A leucine on one of the target's helices stands at the centre of this site, with aromatic rings to one side and charged loop residues nearby. The target is bacterial 2-C-methyl-D-erythritol 4-phosphate cytidylyltransferase, and the binder is a helical miniprotein of 89 residues. Every structure and change in binding described here is a computational prediction, not an observation.

Target sequence: MNKVSAIILAAGSGSRFGEIKQFKELNGNPIWVYSINTFILSECVDELILVVPNYSLETLKKSQIFISLNKEDNIKLVSGGESRKDSVINGLKSVKEANDIVCIHDAARPFIKTSYIKYSIDACSEFDGAIIAIPAVDTVKKADNQLIKNTIDRESLWMAQTPQTFKKDKLLYAIKNFSHLNITDESILMEEANFKIKLIEGDQSNFKITNAIDWELAKVIVKGE

Starting binder: GFRRFRRAVARTRRRYEPDPEVRLIADMIASVLGPEADEEPGERDDLFGRIRRYVRRQARTARPRTRRLLRALLRDLDRLQAERRAEAA

The binder initially lays its second and third helices over that leucine, the target's Leu41. Each candidate is built from, and compared with, the best design so far, called the incumbent. Mutated residues always belong to the binder, and their contact partners to the target.

## Candidate 1

Arg6Lys/Tyr54Ile alters an arginine that grazes the target's Gly224 and a third-helix tyrosine resting on Ile40 and Leu41. The candidate underperforms badly in silico, yielding no reliable complex. Isoleucine may be too short to cover the hydrophobic pair, although the lysine's share is unknown.

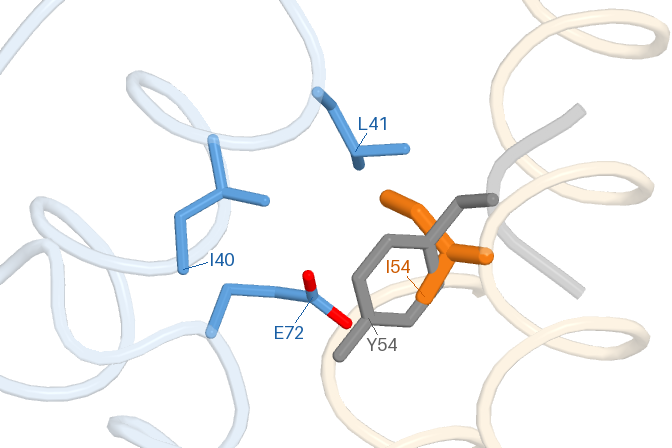
Tyr54Ile beside the target's Ile40, Leu41 and Glu72, with the old side chain gray, the new one orange and target residues blue. Here and below, any dashes link polar atoms that lie close in one sampled model; only those that persist from model to model count as bonds in the text.

## Candidate 2

Ser31His/Pro35Asn changes the second helix, where the serine touches the target's Tyr34 and hydrogen-bonds to Asn37, and the proline brushes Phe111 and Lys113. In silico, this pair outperforms the start and becomes the incumbent. The histidine meets Tyr34 and Phe111 and bonds to the Pro110 backbone, while the asparagine settles against Phe111. Better coverage of these rings may outweigh a salt bridge lost between the binder's Asp38 and the target's Lys113.

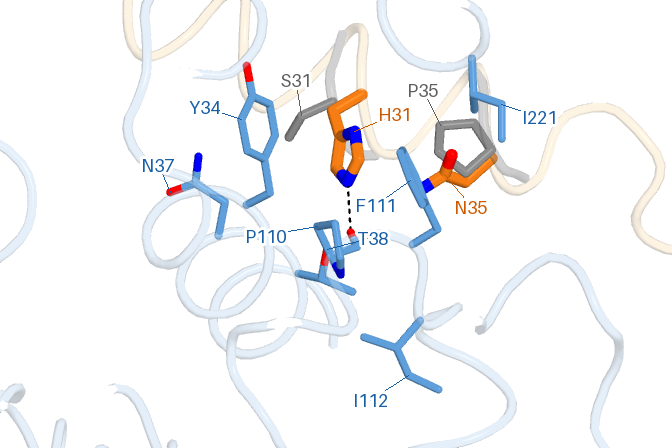
Ser31His/Pro35Asn with the target's Tyr34, Asn37, Pro110 and Phe111.

## Candidate 3

Asp27Gln/Gly49Asp replaces an aspartate hydrogen-bonded to the target's Asn29 and a glycine with no lasting partner. The result outperforms the incumbent in silico, and both mutations carry forward. Glutamine keeps the same bond and the new aspartate finds no steady partner, so contacts do not explain the gain. Replacing glycine might stabilize the third helix.

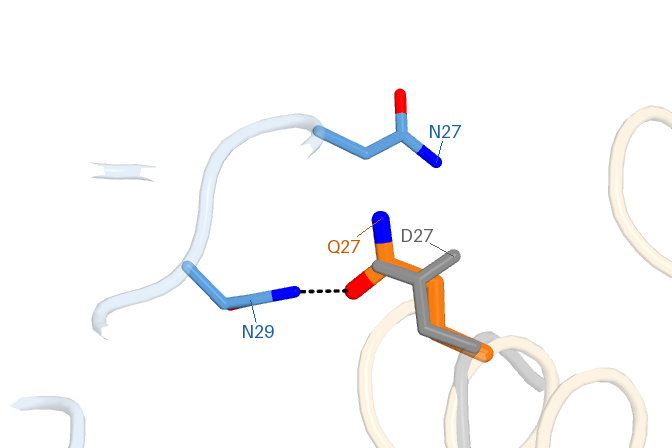
Asp27Gln near the target's Asn27 and Asn29.

## Candidate 4

In Glu36Phe/Arg50Leu, the glutamate being replaced lies against the target's Lys113 and Thr114, bonding to the threonine's backbone and side chain. The arginine bonds to Thr114 and the Leu41 backbone while touching Ser42 and Glu43. The candidate underperforms severely in silico, with no dependable binding mode. Neither hydrophobic side chain can make those hydrogen bonds, which probably matters.

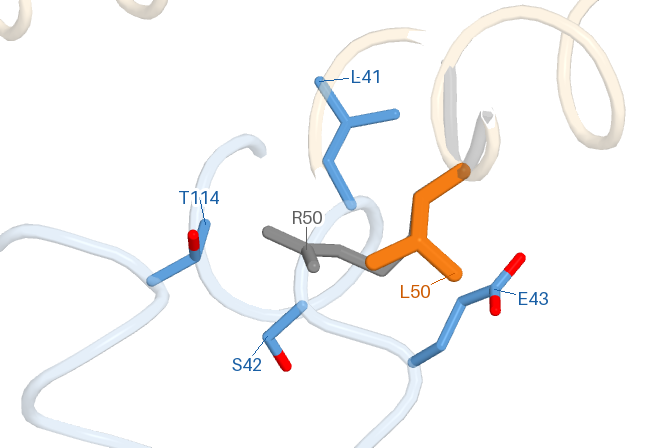
Arg50Leu overlaid on the incumbent's pose, with the target's Leu41, Ser42, Glu43 and Thr114.

## Candidate 5

Glu36Asn/Arg50Phe revisits the same two partners of the target's Thr114. This version underperforms in silico. Asparagine preserves the hydrogen bonds to Thr114 but lies less snugly against it, while phenylalanine touches Ser42 and Glu43 without bonding. Losing the arginine's bonds, or the glutamate's reach and charge, could account for the decline.

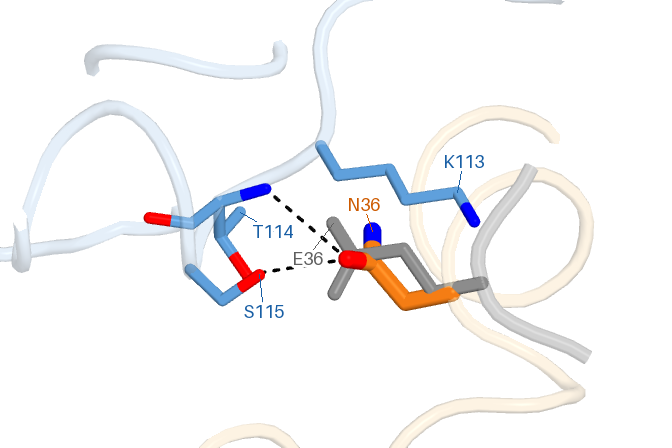
Glu36Asn beside the target's Lys113, Thr114 and Ser115.

## Candidate 6

His31Ala/Glu39Gln removes the histidine contacting the target's Tyr34, Pro110 and Phe111, and neutralizes a loop glutamate that pairs with Lys113 and bonds to Ser115. The candidate roughly matches the incumbent in silico and is not adopted. Alanine retains only Tyr34, and glutamine only Ser115. The histidine ring and this salt bridge appear dispensable, though new hydrogen bonds from the binder's Gln27 and Met28 backbone may compensate.

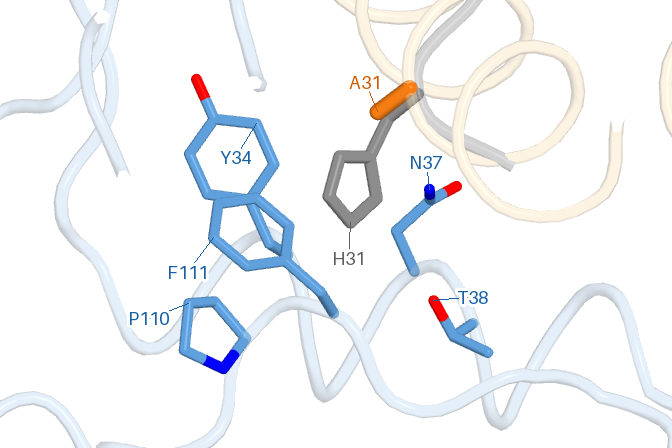
His31Ala with the target's Tyr34, Pro110 and Phe111.

## Candidate 7

Met28Tyr/Asn35Trp puts large rings in place of a methionine nestled among the target's Asn37, Ile40 and Leu41 and the asparagine on Phe111. In silico it underperforms by a wide margin. Tyrosine bonds to Thr38 and tryptophan reaches Ser205 and Ile221, but the binder shifts, parting its Leu24 from the target's Leu69 and its Val32 from Thr38. The added bulk seems to buy new contacts at the expense of the overall fit.

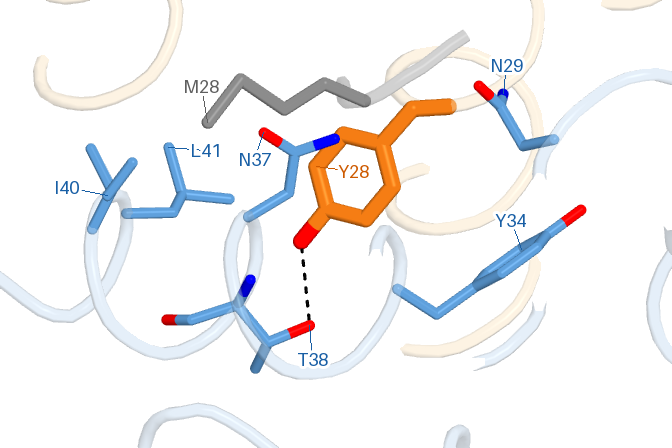
Met28Tyr among the target's Tyr34, Asn37, Thr38, Ile40 and Leu41.

## Candidate 8

Arg13Glu/Glu36Arg reverses the charges of an arginine skimming the target's Asn27 and Lys223 and of the glutamate bonded to Thr114. The swap underperforms in silico. The new glutamate stays peripheral, the new arginine gives up Thr114, and the binder's Glu39 loses its salt bridge. A positive charge beside the target's Lys113 is plausibly unwelcome.

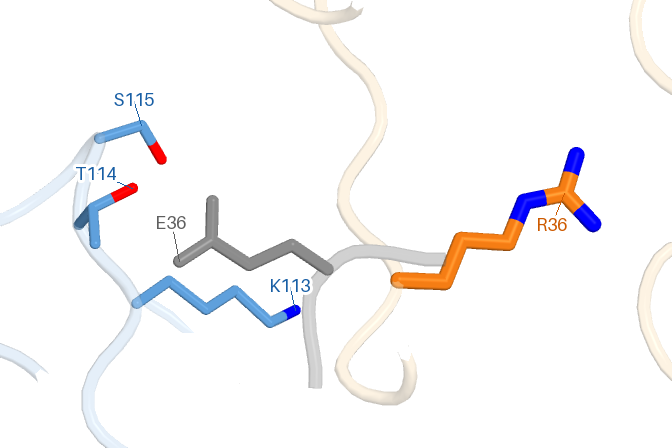
Glu36Arg near the target's Lys113, Thr114 and Ser115.

## Candidate 9

Glu36Phe/Ile51Lys changes that glutamate again, along with an isoleucine seated on the target's Leu41. The candidate falls far short, underperforming in silico without a credible docked structure. Phenylalanine cannot bond to Thr114, and lysine would bring charge into a hydrophobic contact; either could be responsible.

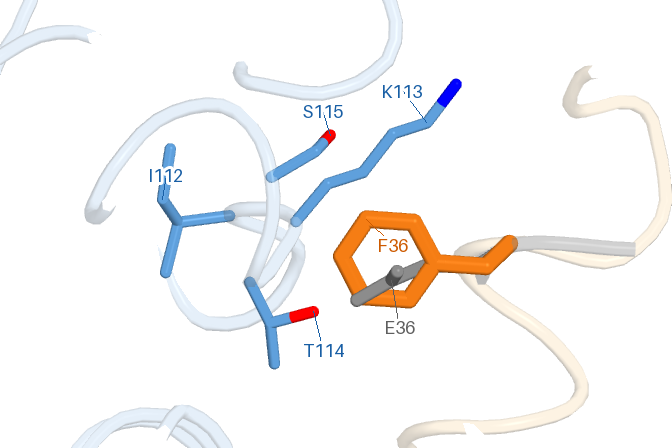
Glu36Phe superimposed on the incumbent's pose, beside the target's Lys113 and Thr114.

## Candidate 10

Arg44Leu/Gln58Arg lies in the third helix, where the arginine has no stable partner and the glutamine only brushes the target's Lys71 and Glu72. It outperforms the incumbent in silico and takes its place. The leucine stays clear of the target, while the new arginine lies along Lys71 and bonds to the Ser68 backbone. That longer reach may help, but neither mutation is tested alone.

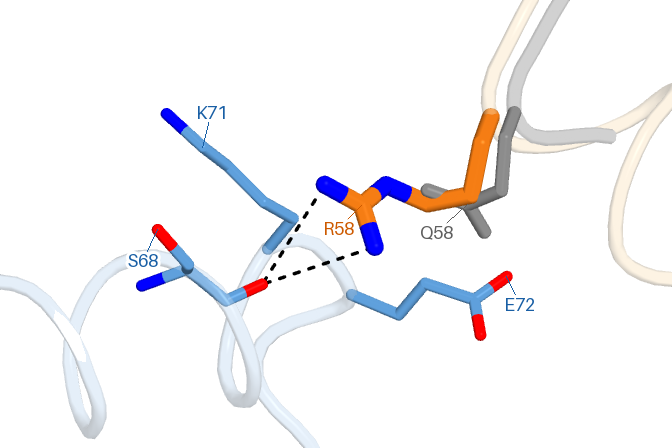
Gln58Arg with the target's Ser68, Lys71 and Glu72.

## Candidate 11

His31Val/Arg58Gln replaces the histidine at the target's Tyr34, Pro110 and Phe111 and withdraws the arginine from Ser68 and Lys71. The two designs are about level in silico, so the incumbent stays. Valine touches both rings and Val222, while glutamine again makes only glancing contact. Either valine and new contacts from the binder's first helix offset the loss, or the arginine contributes little.

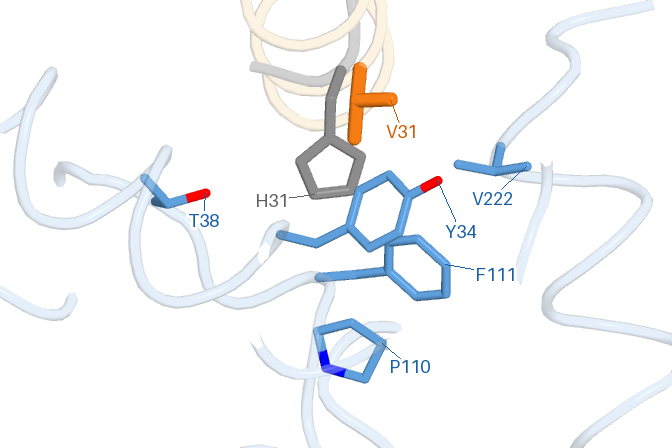
His31Val among the target's Tyr34, Phe111 and Val222.

## Candidate 12

Met28Phe/Arg53Tyr exchanges the methionine on the target's Asn37, Ile40 and Leu41 and an arginine salt-bridged to Glu43. Here the design underperforms heavily in silico, and no trustworthy complex emerges. As with tyrosine at position 28, a rigid ring may not fit where flexible methionine does, but the forfeited charge pair could also count.

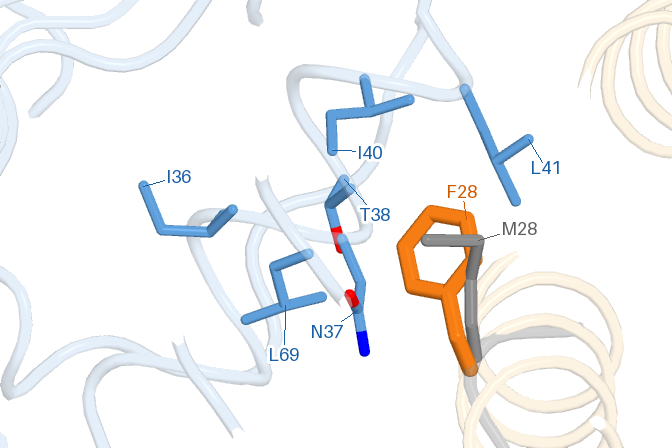
Met28Phe placed on the incumbent's pose, among the target's Asn37, Ile40 and Leu41.

## Candidate 13

Arg13Val/Arg57Tyr removes the arginine skimming the target's Asn27 and Lys223 and another salt-bridged to Glu72. The pair underperforms in silico. Valine has no steady contact, and tyrosine still touches Glu72 but cannot balance its charge, a likely source of the loss.

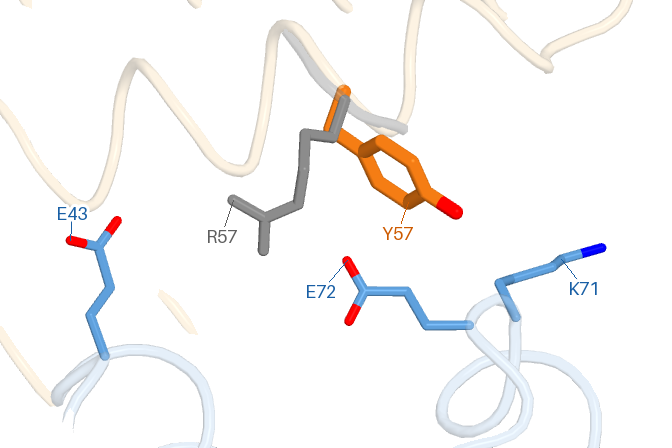
Arg57Tyr near the target's Glu43, Lys71 and Glu72.

## Candidate 14

Val32Met/Glu40Pro alters a valine tucked against the target's Thr38 and Leu41 and a loop glutamate with no regular partner. In silico, the candidate greatly underperforms. The new methionine keeps the valine's partners, but the binder's Met28 loses the target's Ile40 and Leu41. The longer side chain may crowd its neighbour, or proline may distort the binder's loop.

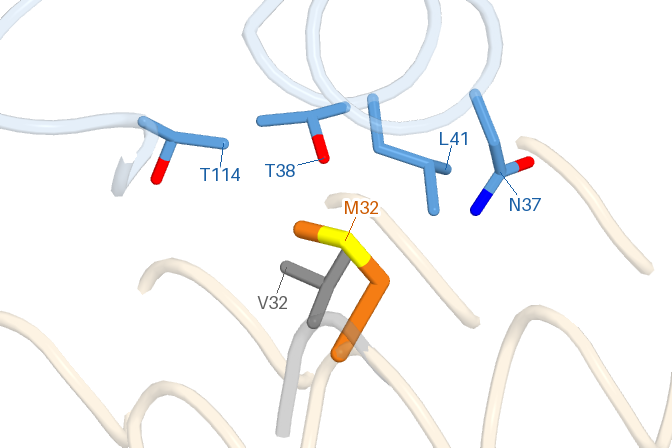
Val32Met with the target's Asn37, Thr38, Leu41 and Thr114.

## Candidate 15

Leu24His/Arg58Leu changes a leucine lying across the target's Ile65, Ser68 and Leu69, plus the arginine at Ser68 and Lys71. This combination underperforms sharply in silico. Histidine retains only Ile65, and the new leucine only Lys71. Since losing that arginine was tolerated in candidate 11, suspicion falls more on the polar ring in a largely hydrophobic patch.

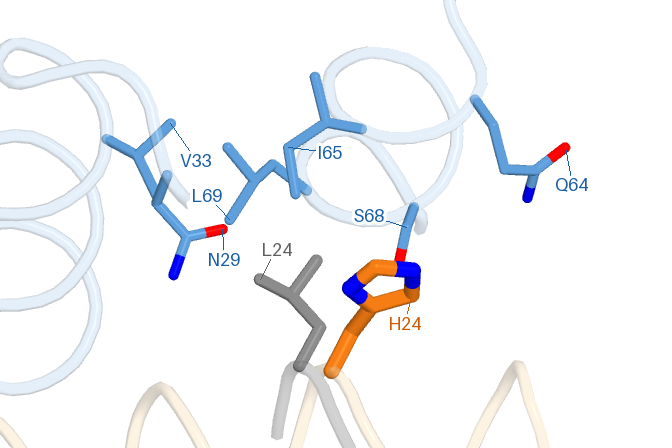
Leu24His facing the target's Ile65, Ser68 and Leu69.

## Candidate 16

His31Gly/Glu36Thr shortens the histidine beside the target's Tyr34 and Phe111 and the glutamate bonded to Thr114. The candidate underperforms in silico, and the gap is large. Neither replacement holds a steady contact. Unlike alanine or valine, glycine abandons Tyr34 and may loosen the helix, while threonine is probably too short to reach Thr114.

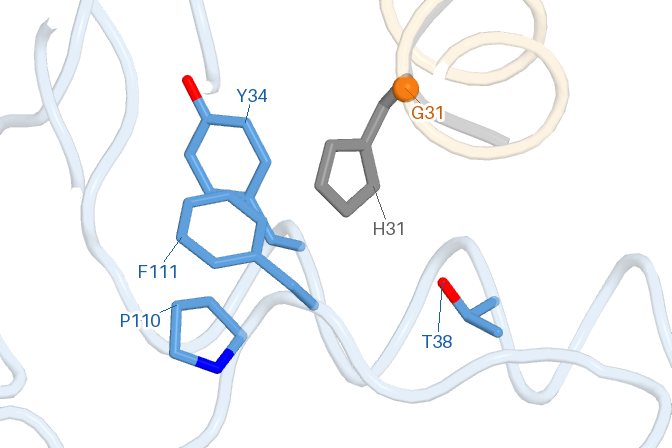
His31Gly with the target's Tyr34, Thr38, Pro110 and Phe111.

## What the site wants

The best design is candidate 10, carrying Asp27Gln/Ser31His/Pro35Asn/Arg44Leu/Gly49Asp/Gln58Arg. It far outperforms the start in silico, with a confidently modelled interface.

Final binder: GFRRFRRAVARTRRRYEPDPEVRLIAQMIAHVLGNEADEEPGELDDLFDRIRRYVRRRARTARPRTRRLLRALLRDLDRLQAERRAEAA

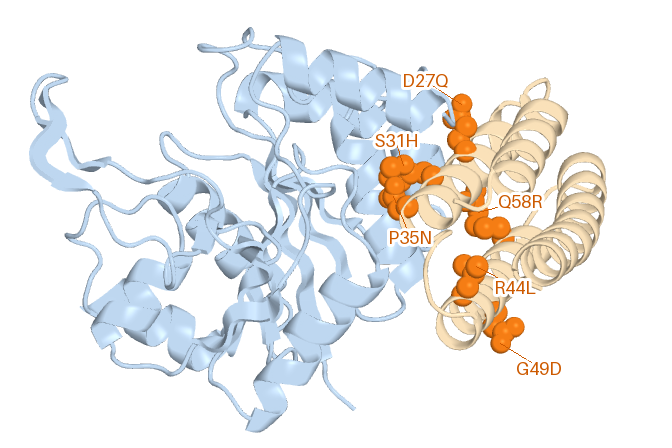
The final complex, with the target pale blue, the binder pale orange and side chains that differ from the start as orange spheres.

Because mutations came in pairs, individual roles remain inferences. The predictions favor a closely fitted hydrophobic centre: the binder's Met28, Val32, Ile51 and Tyr54 around the target's Leu41, and the binder's Leu24 across the target's Ile65 and Leu69. Binder position 31 accepts histidine, valine or alanine, all of which contact the target's Tyr34.

Around that centre, the predictions favor long polar side chains. The binder's Glu36 and Arg50 hydrogen-bond to the target's Thr114, and every candidate replacing Glu36 underperforms. The binder's Arg53 and Arg57 answer the target's Glu43 and Glu72, whereas the case for charges at binder positions 39 and 58 is weaker.

On the binder, the predictions argue against rings at position 28, extra length at 32, a smaller side chain at 54, polar or charged groups at 24 and 51, glycine at 31, and hydrophobic replacements for the residues that bond to the target's Thr114.